The surface this nanobody covers belongs to a PFL domain-containing protein from Streptomyces. It is mostly helical, with one loop at its edge. Everything below about structure and binding is a computed prediction, and nothing has been measured in a lab.

Target sequence: MNSRAAEGIPVDVETMRRTIDRALVLRSKPLVRTELEELEGLLRGHIEVILPDAVQRTERLWRGSREWYLDRSTLGTVANNVRLGLGDEPMGNYVHVTRLARDCGWLLSRHAERASS
Starting nanobody sequence: EVQLVESGGGLVQAGGSLRLSCAASGSTSSIISRRWYRQAPGKQRELVASIGYSGITNYVDSVKGRFTISRDNAENTLYLQMNSLKPEDTAVYYCWDLDYSGGFTSYWGQGTQVTVSS

Co-folded model of the target and the binder:
């Protein structure tokens, strides 16, 4: 039994990557509101899983270092974007969903880097 | 600035229940994520449960089905209902909030002791 290992919310990288990939191919498809709503909800859920851990890891960096500043700036943008929702305009909604997908991808890349360090 | 104060801990027999509360002073309108963590003696602090901005909840496997995280935004309070408690749940429990306003800040509570006797 390995119950002594630290537990955390599982990060299902494969599922999150598939959601990201679905969002990133939207530019080659007609924009369907229900699909945008589904992807927005999934991406928001993914970001809400990873973002708090990313913040806590950044707080372990040397405060005021270049890395600390760059990561905090990006995390602030991610946090701001995730609280925004869909509006009435299809192109604006596409831009929003695409931004969430890129934010989620960035979080996943930082998650993998910090896990291997 | 937000202050977090946990309450509701105590000594309980295995199989029993406790409800933890975490009261937040100040506004919680910019809180993105709220979580419960726990730390047993000699162990690293570990995540227990999380509730996101959208209300989606997540749990670590060891507490699924036994613990329920919830919130009351009107009272700025986070809860952890803990049922079917086991001695392995003995720890200091901490609440944690992530606030995106004011430079993107996280806050920890002081902790509340939960002791489960066999």
């Amino acid at each position: 039994m390995n119950s002594r290992a630290a537990e955390g919310i599982p990060v299902d990288v494969e599922t999150m990557r598939r959601t990201i990939d679905r969002a990133l191919v939207l530019r080659s498809k007609p924009l369907v509101r229900t699909e945008l709503e589904e992807l927005e909800g999934l991406l928001r859920g993914h970001i809400e899983v990873i973002l708090p851990d990313a913040v806590q890891r950044t707080e372990r960096l040397w405060r005021g270092s270049r890395e600390w500043y760059l990561d905090r700036s990006t995390l602030g943008t991610v946090a701001n974007n995730v609280r925004l929702g869909l509006g009435d305009e299809p192109m604006g909604n596409y831009v929003h969903v695409t931004r969430l997908a890129r934010d989620c991808g960035w979080l996943l890349s930082r998650h993998a880097e910090r896990a291997s360090s | 600035e937000v202050q977090l104060v946990e309450s509701g801990g105590g000594l309980v027999q295995a199989g029993g229940s406790l409800r933890l509360s975490c009261a937040a002073s100040g506004s919680t309108s910019s809180i993105i994520s709220r979580r419960w963590y726990r730390q047993a003696p000699g162990k690293q602090r570990e995540l227990v449960a999380s509730i996101g901005y959208s209300g989606i909840t997540n749990y670590v496997d060891s507490v699924k089905g036994r613990f329920t995280i919830s919130r009351d935004n009107a009272e700025n309070t986070l809860y952890l209902q803990m049922n079917s408690l086991k001695p392995e749940d003995t720890a200091v429990y901490y609440c944690w909030d992530l606030d995106y306003s004011g430079g993107f800040t996280s806050y920890w509570g002081q902790g509340t002791q939960v002791t489960v006797s066999s």

Both chains are numbered sequentially as shown, so the nanobody numbers won't match the usual antibody schemes.

On the target, the helices contribute a greasy patch (V55, L75, G76, A79), a stretch around E48, V49, P52 and D53, and the charged residues R44, R72 and R83. The loop adds G8 and I9. In the starting model, the binder's CDR3 lays F104 on V55, R72, L75 and A79, with W96 on P52 and Q56. From CDR1, R35 forms a salt bridge with the target's D53. CDR2 runs past E48, and the framework residue L47 rests on G8 and I9.

### Round 1: Y53A

The replacement Y53A, in CDR2, leaves predicted affinity about where it was, so the parent sequence stays as the starting design. Y53 makes a backbone H-bond to the target's E48 and lays its ring against R83. A53 has only a marginal contact with E48, and L47 also loses its contact with G8. Since so much contact goes at so little predicted cost, the tyrosine ring probably contributes little here.

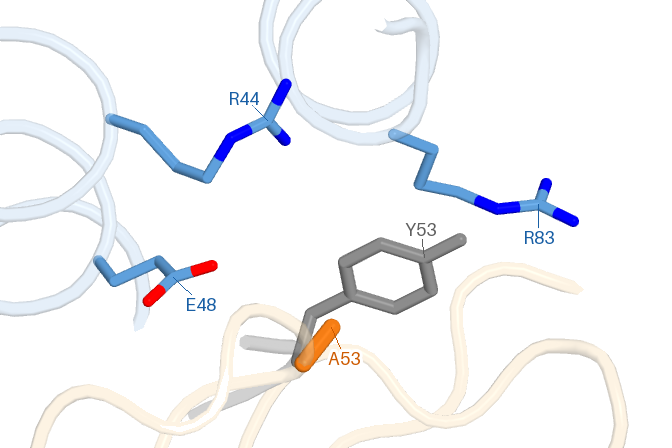
Close-up of Y53A, with the old side chain in gray, the new one in orange and the target's R44, E48 and R83 in blue. Throughout, dashed lines are the polar contacts of just the one model drawn; some don't hold up in repeat predictions, and the text doesn't count them.

### Round 2: N58G

N58G, at the end of CDR2, outperforms the parent sequence in silico and is carried forward. N58 packs against I9 in the target's loop, while G58 has no side chain and only grazes it. Elsewhere, I56 picks up a contact with G45, and R35 loses its H-bond to the backbone of V49. The contacts don't account for the gain. At most, they suggest that a polar asparagine against greasy I9 was worth little.

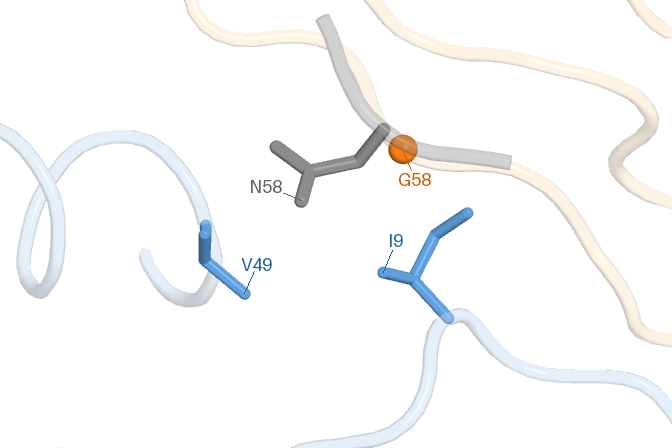
Close-up of N58G, with the target's I9 and V49 drawn.

### Round 3: S29D

With S29D, in CDR1, the score barely moves, and the parent sequence stays as it was. S29 reaches the target through a backbone H-bond to R83. D29 makes no lasting contact with the target at all. A negative charge could in principle attract the positive R83, but in the model the two don't settle together, which may be why nothing is gained.

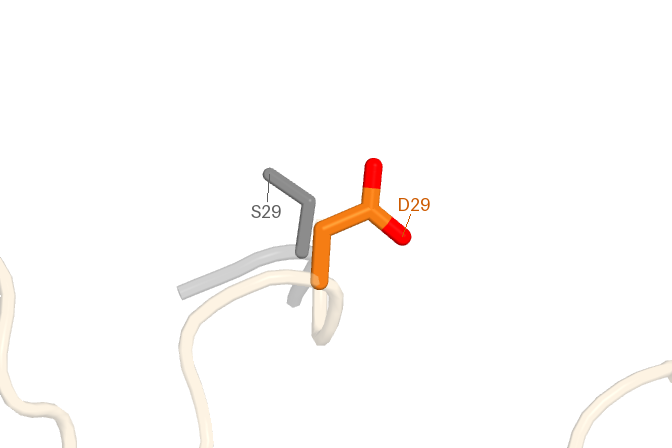
Close-up of S29D, where no target residue is close enough to be drawn.

### Round 4: R35Y, I56V and S106G

Three replacements arrive together here: R35Y in CDR1, I56V in CDR2 and S106G in CDR3. The set is strongly disfavored by the calculation, and the parent sequence is kept. Before the change, R35 packs on P52 and pairs its charge with D53, I56 sits on G45, and S106 H-bonds to E59. Afterwards the model is too uncertain to read any contacts from. R35Y gives up a positive charge facing an acid, but nothing in this round separates its effect from those of the other two.

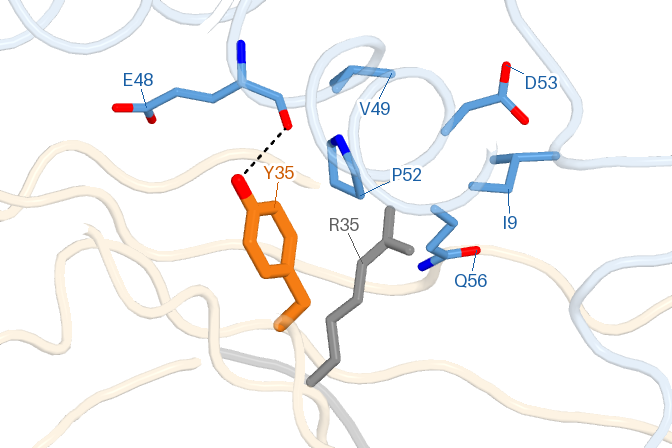
Close-up of R35Y, with the target's I9, E48, V49, P52, D53 and Q56 drawn.

### Round 5: W96M

W96M, in CDR3, is neither clearly superior nor clearly inferior by the score, so the parent sequence doesn't change. W96 packs on P52 and Q56, whereas M96 keeps only a faint touch on Q56. I32 also loses R83, and F104 loses its backbone H-bond to R72. In the other direction, L98 gains a contact with P52. That greasy contact may partly stand in for the lost tryptophan, which would fit the flat result.

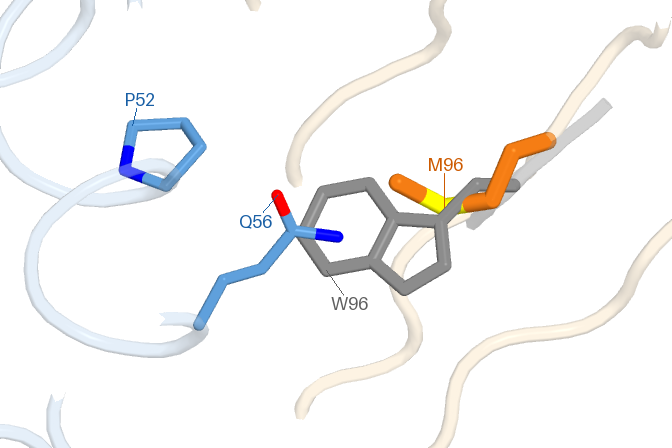
Close-up of W96M, with the target's P52 and Q56 drawn.

### Round 6: I56S

I56S, in CDR2, is favored by the calculation and joins the parent sequence. Both I56 and S56 pack on the target's G45, so the direct contact survives the swap. Around it, R35 regains its H-bond to the backbone of V49, and L98 now reaches P52. A likely reason is that a small, polar side chain suits this spot beside a glycine better than a bulky, greasy one.

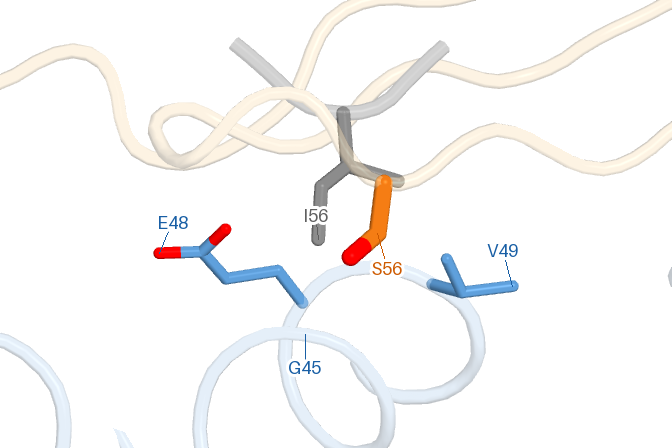
Close-up of I56S, with the target's G45, E48 and V49 drawn.

### Round 7: G52Y

Predicted affinity falls with G52Y, another CDR2 replacement, and the parent sequence stands. G52 only brushes E48, while Y52 packs on both E48 and V49, and V60 gains G8. The losses are in CDR1: I32 comes off L51, S33 comes off P52, and R35 drops its H-bond to the backbone of V49. The large ring probably makes its own contacts at its neighbors' expense.

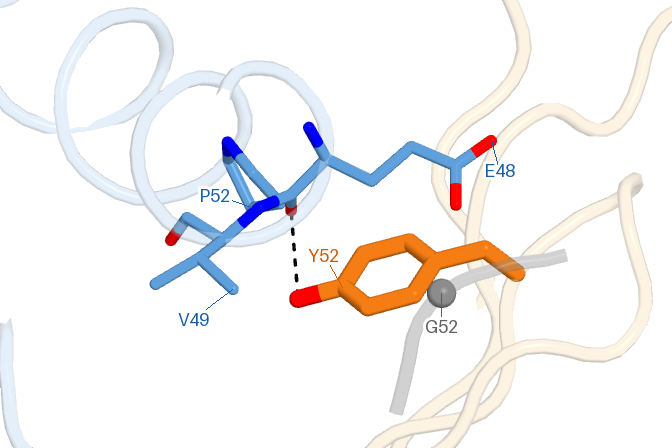
Close-up of G52Y, with the target's E48, V49 and P52 drawn.

### Round 8: S33A, Y53S and S106T

This round combines S33A in CDR1, Y53S in CDR2 and S106T in CDR3. Together they are superior by the score, and all three enter the parent sequence. S33 H-bonds to the backbone of E48 and packs on P52, and A33 keeps only slight contact with either. S106 H-bonds to E59, which T106 barely reaches. S53 keeps the backbone H-bond that Y53 made to E48 and adds a second H-bond to that residue, while L47 regains G8. The extra H-bond to an acidic residue is the most visible gain, but the round can't show which replacement matters.

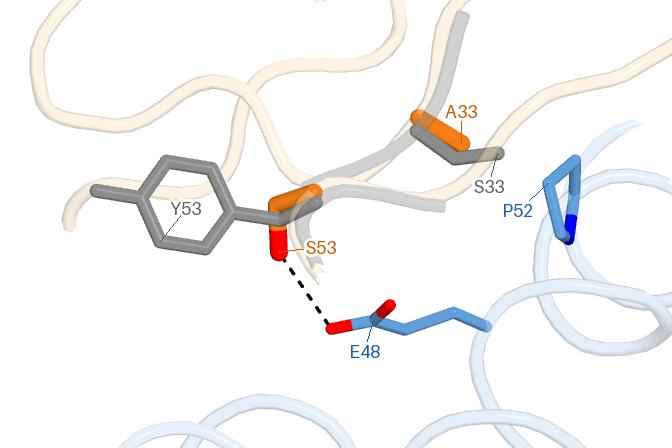
Close-up of S33A and Y53S, with the target's E48 and P52 drawn.

### Round 9: S56L

S56L returns a greasy side chain to position 56 and underperforms the parent sequence in silico, so S56 remains. The listed contact is the same either way, since both S56 and L56 pack on G45. The contacts alone therefore don't explain the drop. Leucine's extra size and greasiness are the likely cause, in line with the predicted gain when isoleucine gave way to serine here.

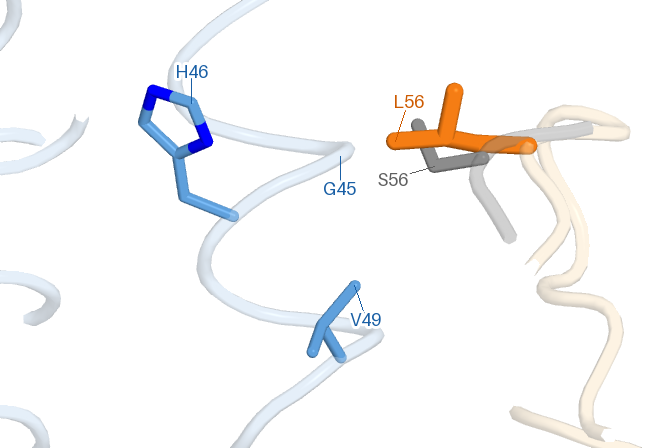
Close-up of S56L, with the target's G45, H46 and V49 drawn.

### Round 10: R34M

R34M, in CDR1, makes no clear difference to predicted affinity, and the parent sequence is unchanged. Neither R34 nor M34 has a lasting contact with the target. The one recorded shift is next door, where R35 loses its H-bond to the backbone of V49. A side chain that doesn't meet the target has little direct say in binding, which fits the result.

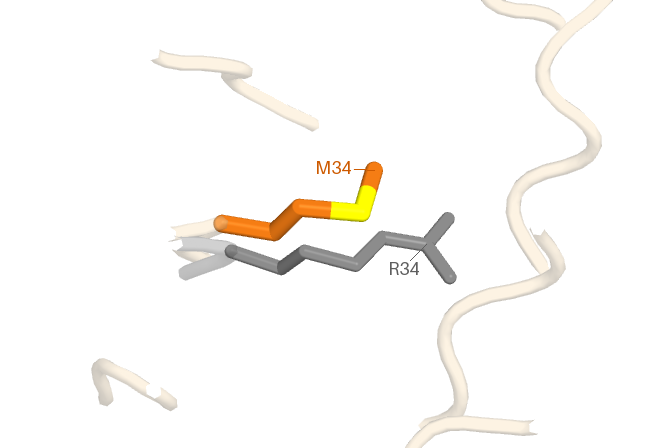
Close-up of R34M, where no target residue is close enough to be drawn.

### Round 11: S50A

The calculation sees S50A, in CDR2, as roughly neutral, and S50 is kept. Serine and alanine both pack on the target's I9. Nearby, A33 gains P52 and L47 loses G8. S54 trades its packing on R44 for an H-bond to the same residue, and gives up its backbone H-bond to E48. Serine and alanine are close in size, so either can probably fill the space beside I9.

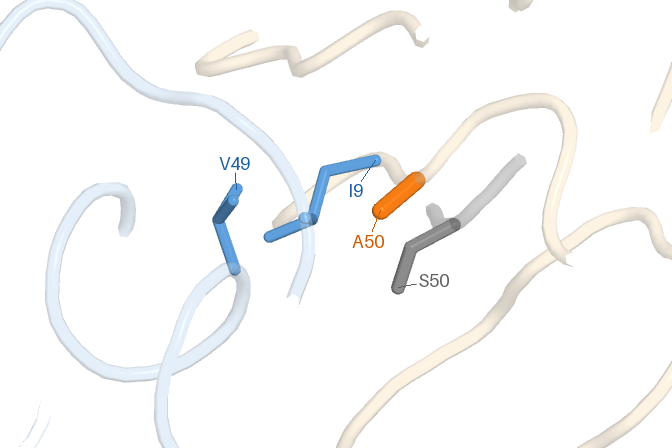
Close-up of S50A, with the target's I9 and V49 drawn.

### Round 12: G52A, G55R and F104M

G52A and G55R in CDR2 are tried together with F104M in CDR3. The combination is far inferior by the score, and the parent sequence holds. A52 packs on E48, which G52 only brushed, and R55 finds no stable partner. M104 stays on V55, L75, G76 and A79 and makes a backbone H-bond to R72, but no longer packs on R72. S53 loses its backbone H-bond to E48, S56 comes off G45, and Y100 comes off A79. Losing the aromatic ring at 104 may contribute, though the three effects can't be separated.

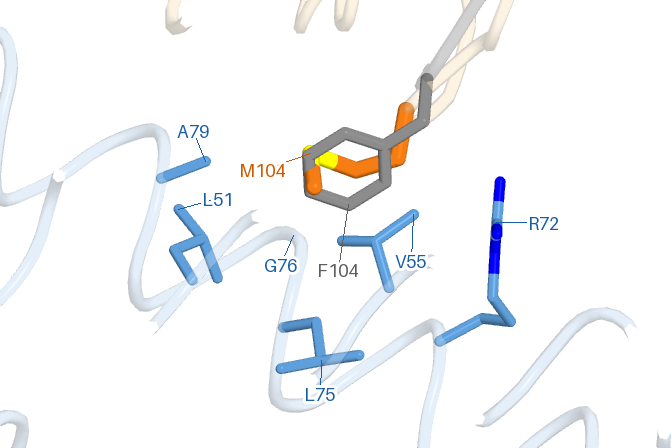
Close-up of F104M, with the target's L51, V55, R72, L75, G76 and A79 drawn.

### Round 13: L98Q

L98Q, in CDR3, roughly ties with the parent sequence in silico, so L98 stays. L98 packs on P52 and V55, and Q98 holds on to V55 only. A33 picks up P52, while Y100 loses N80 and F104 loses R72. Glutamine is polar but similar in length to leucine, so it can still cover V55, which may be enough to keep the prediction level.

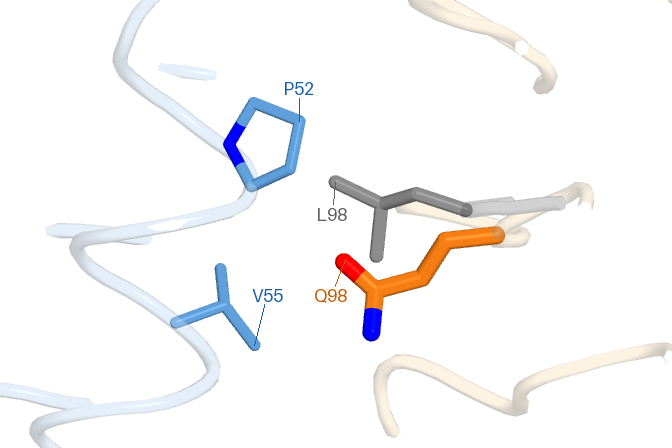
Close-up of L98Q, with the target's P52 and V55 drawn.

### Round 14: R35Q

For R35Q, in CDR1, the calculation shows no real preference, and the parent sequence keeps its arginine. R35 H-bonds to the backbone of V49, packs on P52 and forms a salt bridge with D53. Q35 retains only the packing on P52. V60 gains G8, and S56 loses G45. The charge pair with D53 looks less valuable in the prediction than it does on paper, perhaps because the contact with P52 persists.

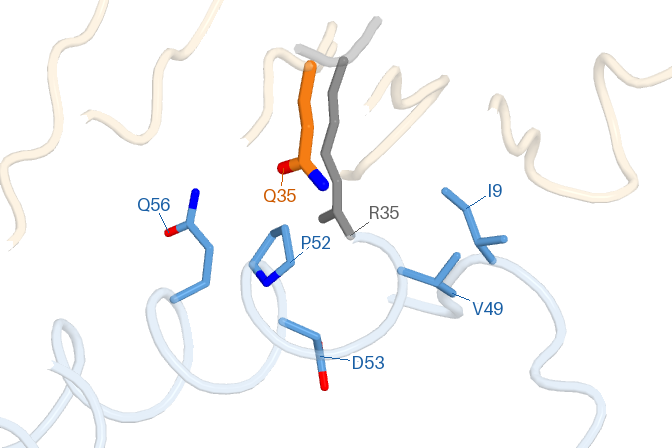
Close-up of R35Q, with the target's I9, V49, P52, D53 and Q56 drawn.

### Round 15: F104D

F104D, in CDR3, sends predicted affinity down sharply, and F104 is retained. The phenylalanine packs on V55, R72, L75, G76 and A79, whereas D104 barely meets V55 and R72. I32 gains R83, and R35 loses its H-bond to the backbone of V49. The likely reason is that a small, charged side chain can't replace a large aromatic one on a greasy patch, even with the positive R72 nearby.

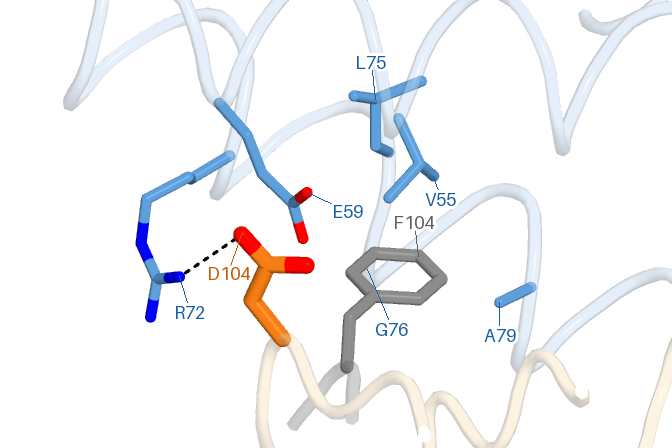
Close-up of F104D, with the target's V55, E59, R72, L75, G76 and A79 drawn.

### Round 16: S29D, S30G and R34M

Three CDR1 replacements, S29D, S30G and R34M, are made together and come out about even with the parent sequence, which is left alone. S29 and S30 only skim R83, and R34 touches nothing. None of the new residues makes a lasting contact, and R35 loses its H-bond to the backbone of V49. With so little contact to lose at these three positions, a flat result is unsurprising.

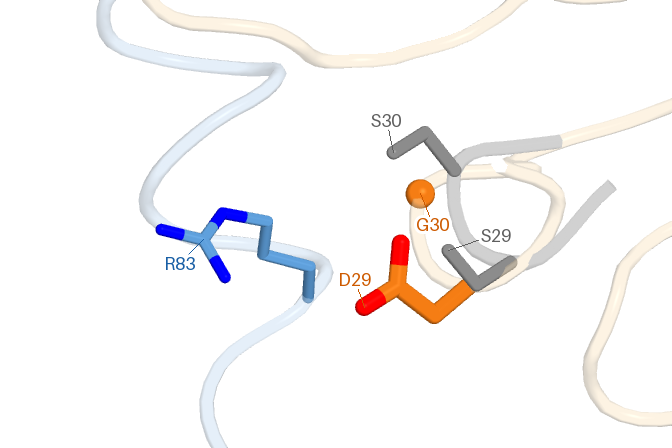
Close-up of S29D and S30G, with the target's R83 drawn.

### Where the design ends up

The best design is the parent sequence from round 8. It differs from the start by S33A, Y53S, I56S, N58G and S106T, and its predicted binding is far better than the starting design's. The modelled interface carries moderate confidence.

Final nanobody sequence: EVQLVESGGGLVQAGGSLRLSCAASGSTSSIIARRWYRQAPGKQRELVASIGSSGSTGYVDSVKGRFTISRDNAENTLYLQMNSLKPEDTAVYYCWDLDYSGGFTTYWGQGTQVTVSS

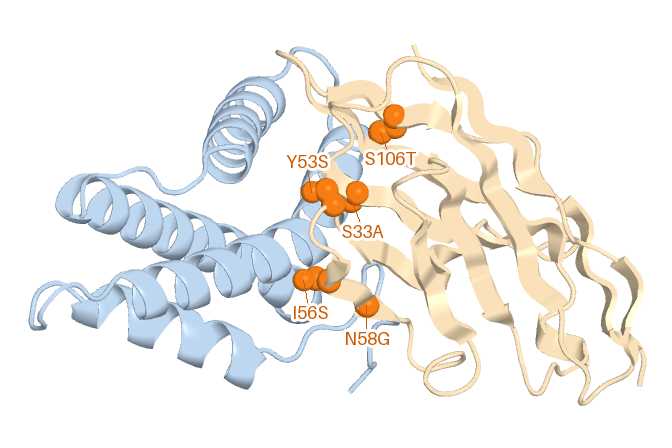
The whole final complex, with the target in pale blue, the binder in pale orange and the side chains that differ from the start shown as orange spheres.

### What this target wants from a binder

The predictions favor a large aromatic side chain at 104, set on the greasy patch of V55, L75, G76 and A79 beside R72. Aspartate there is heavily penalized on its own. Methionine appears only in a losing group, so its share of the blame is open.

In CDR2, the predictions favor small residues. Serine beats both isoleucine and leucine at 56, next to G45. Glycine is preferred to tyrosine at 52, and to asparagine at 58. At 53, losing the tyrosine ring costs little, and serine adds an H-bond to E48, though its benefit was seen only alongside two other changes.

Several contacts look more important than they score. Position 35 tolerates glutamine despite the lost salt bridge to D53, 96 tolerates methionine, and 98 tolerates glutamine. Positions 29, 30 and 34 hardly matter in the variants tried. What the predictions advise against is a charge in place of the aromatic at 104, and bulk at 52 or 56.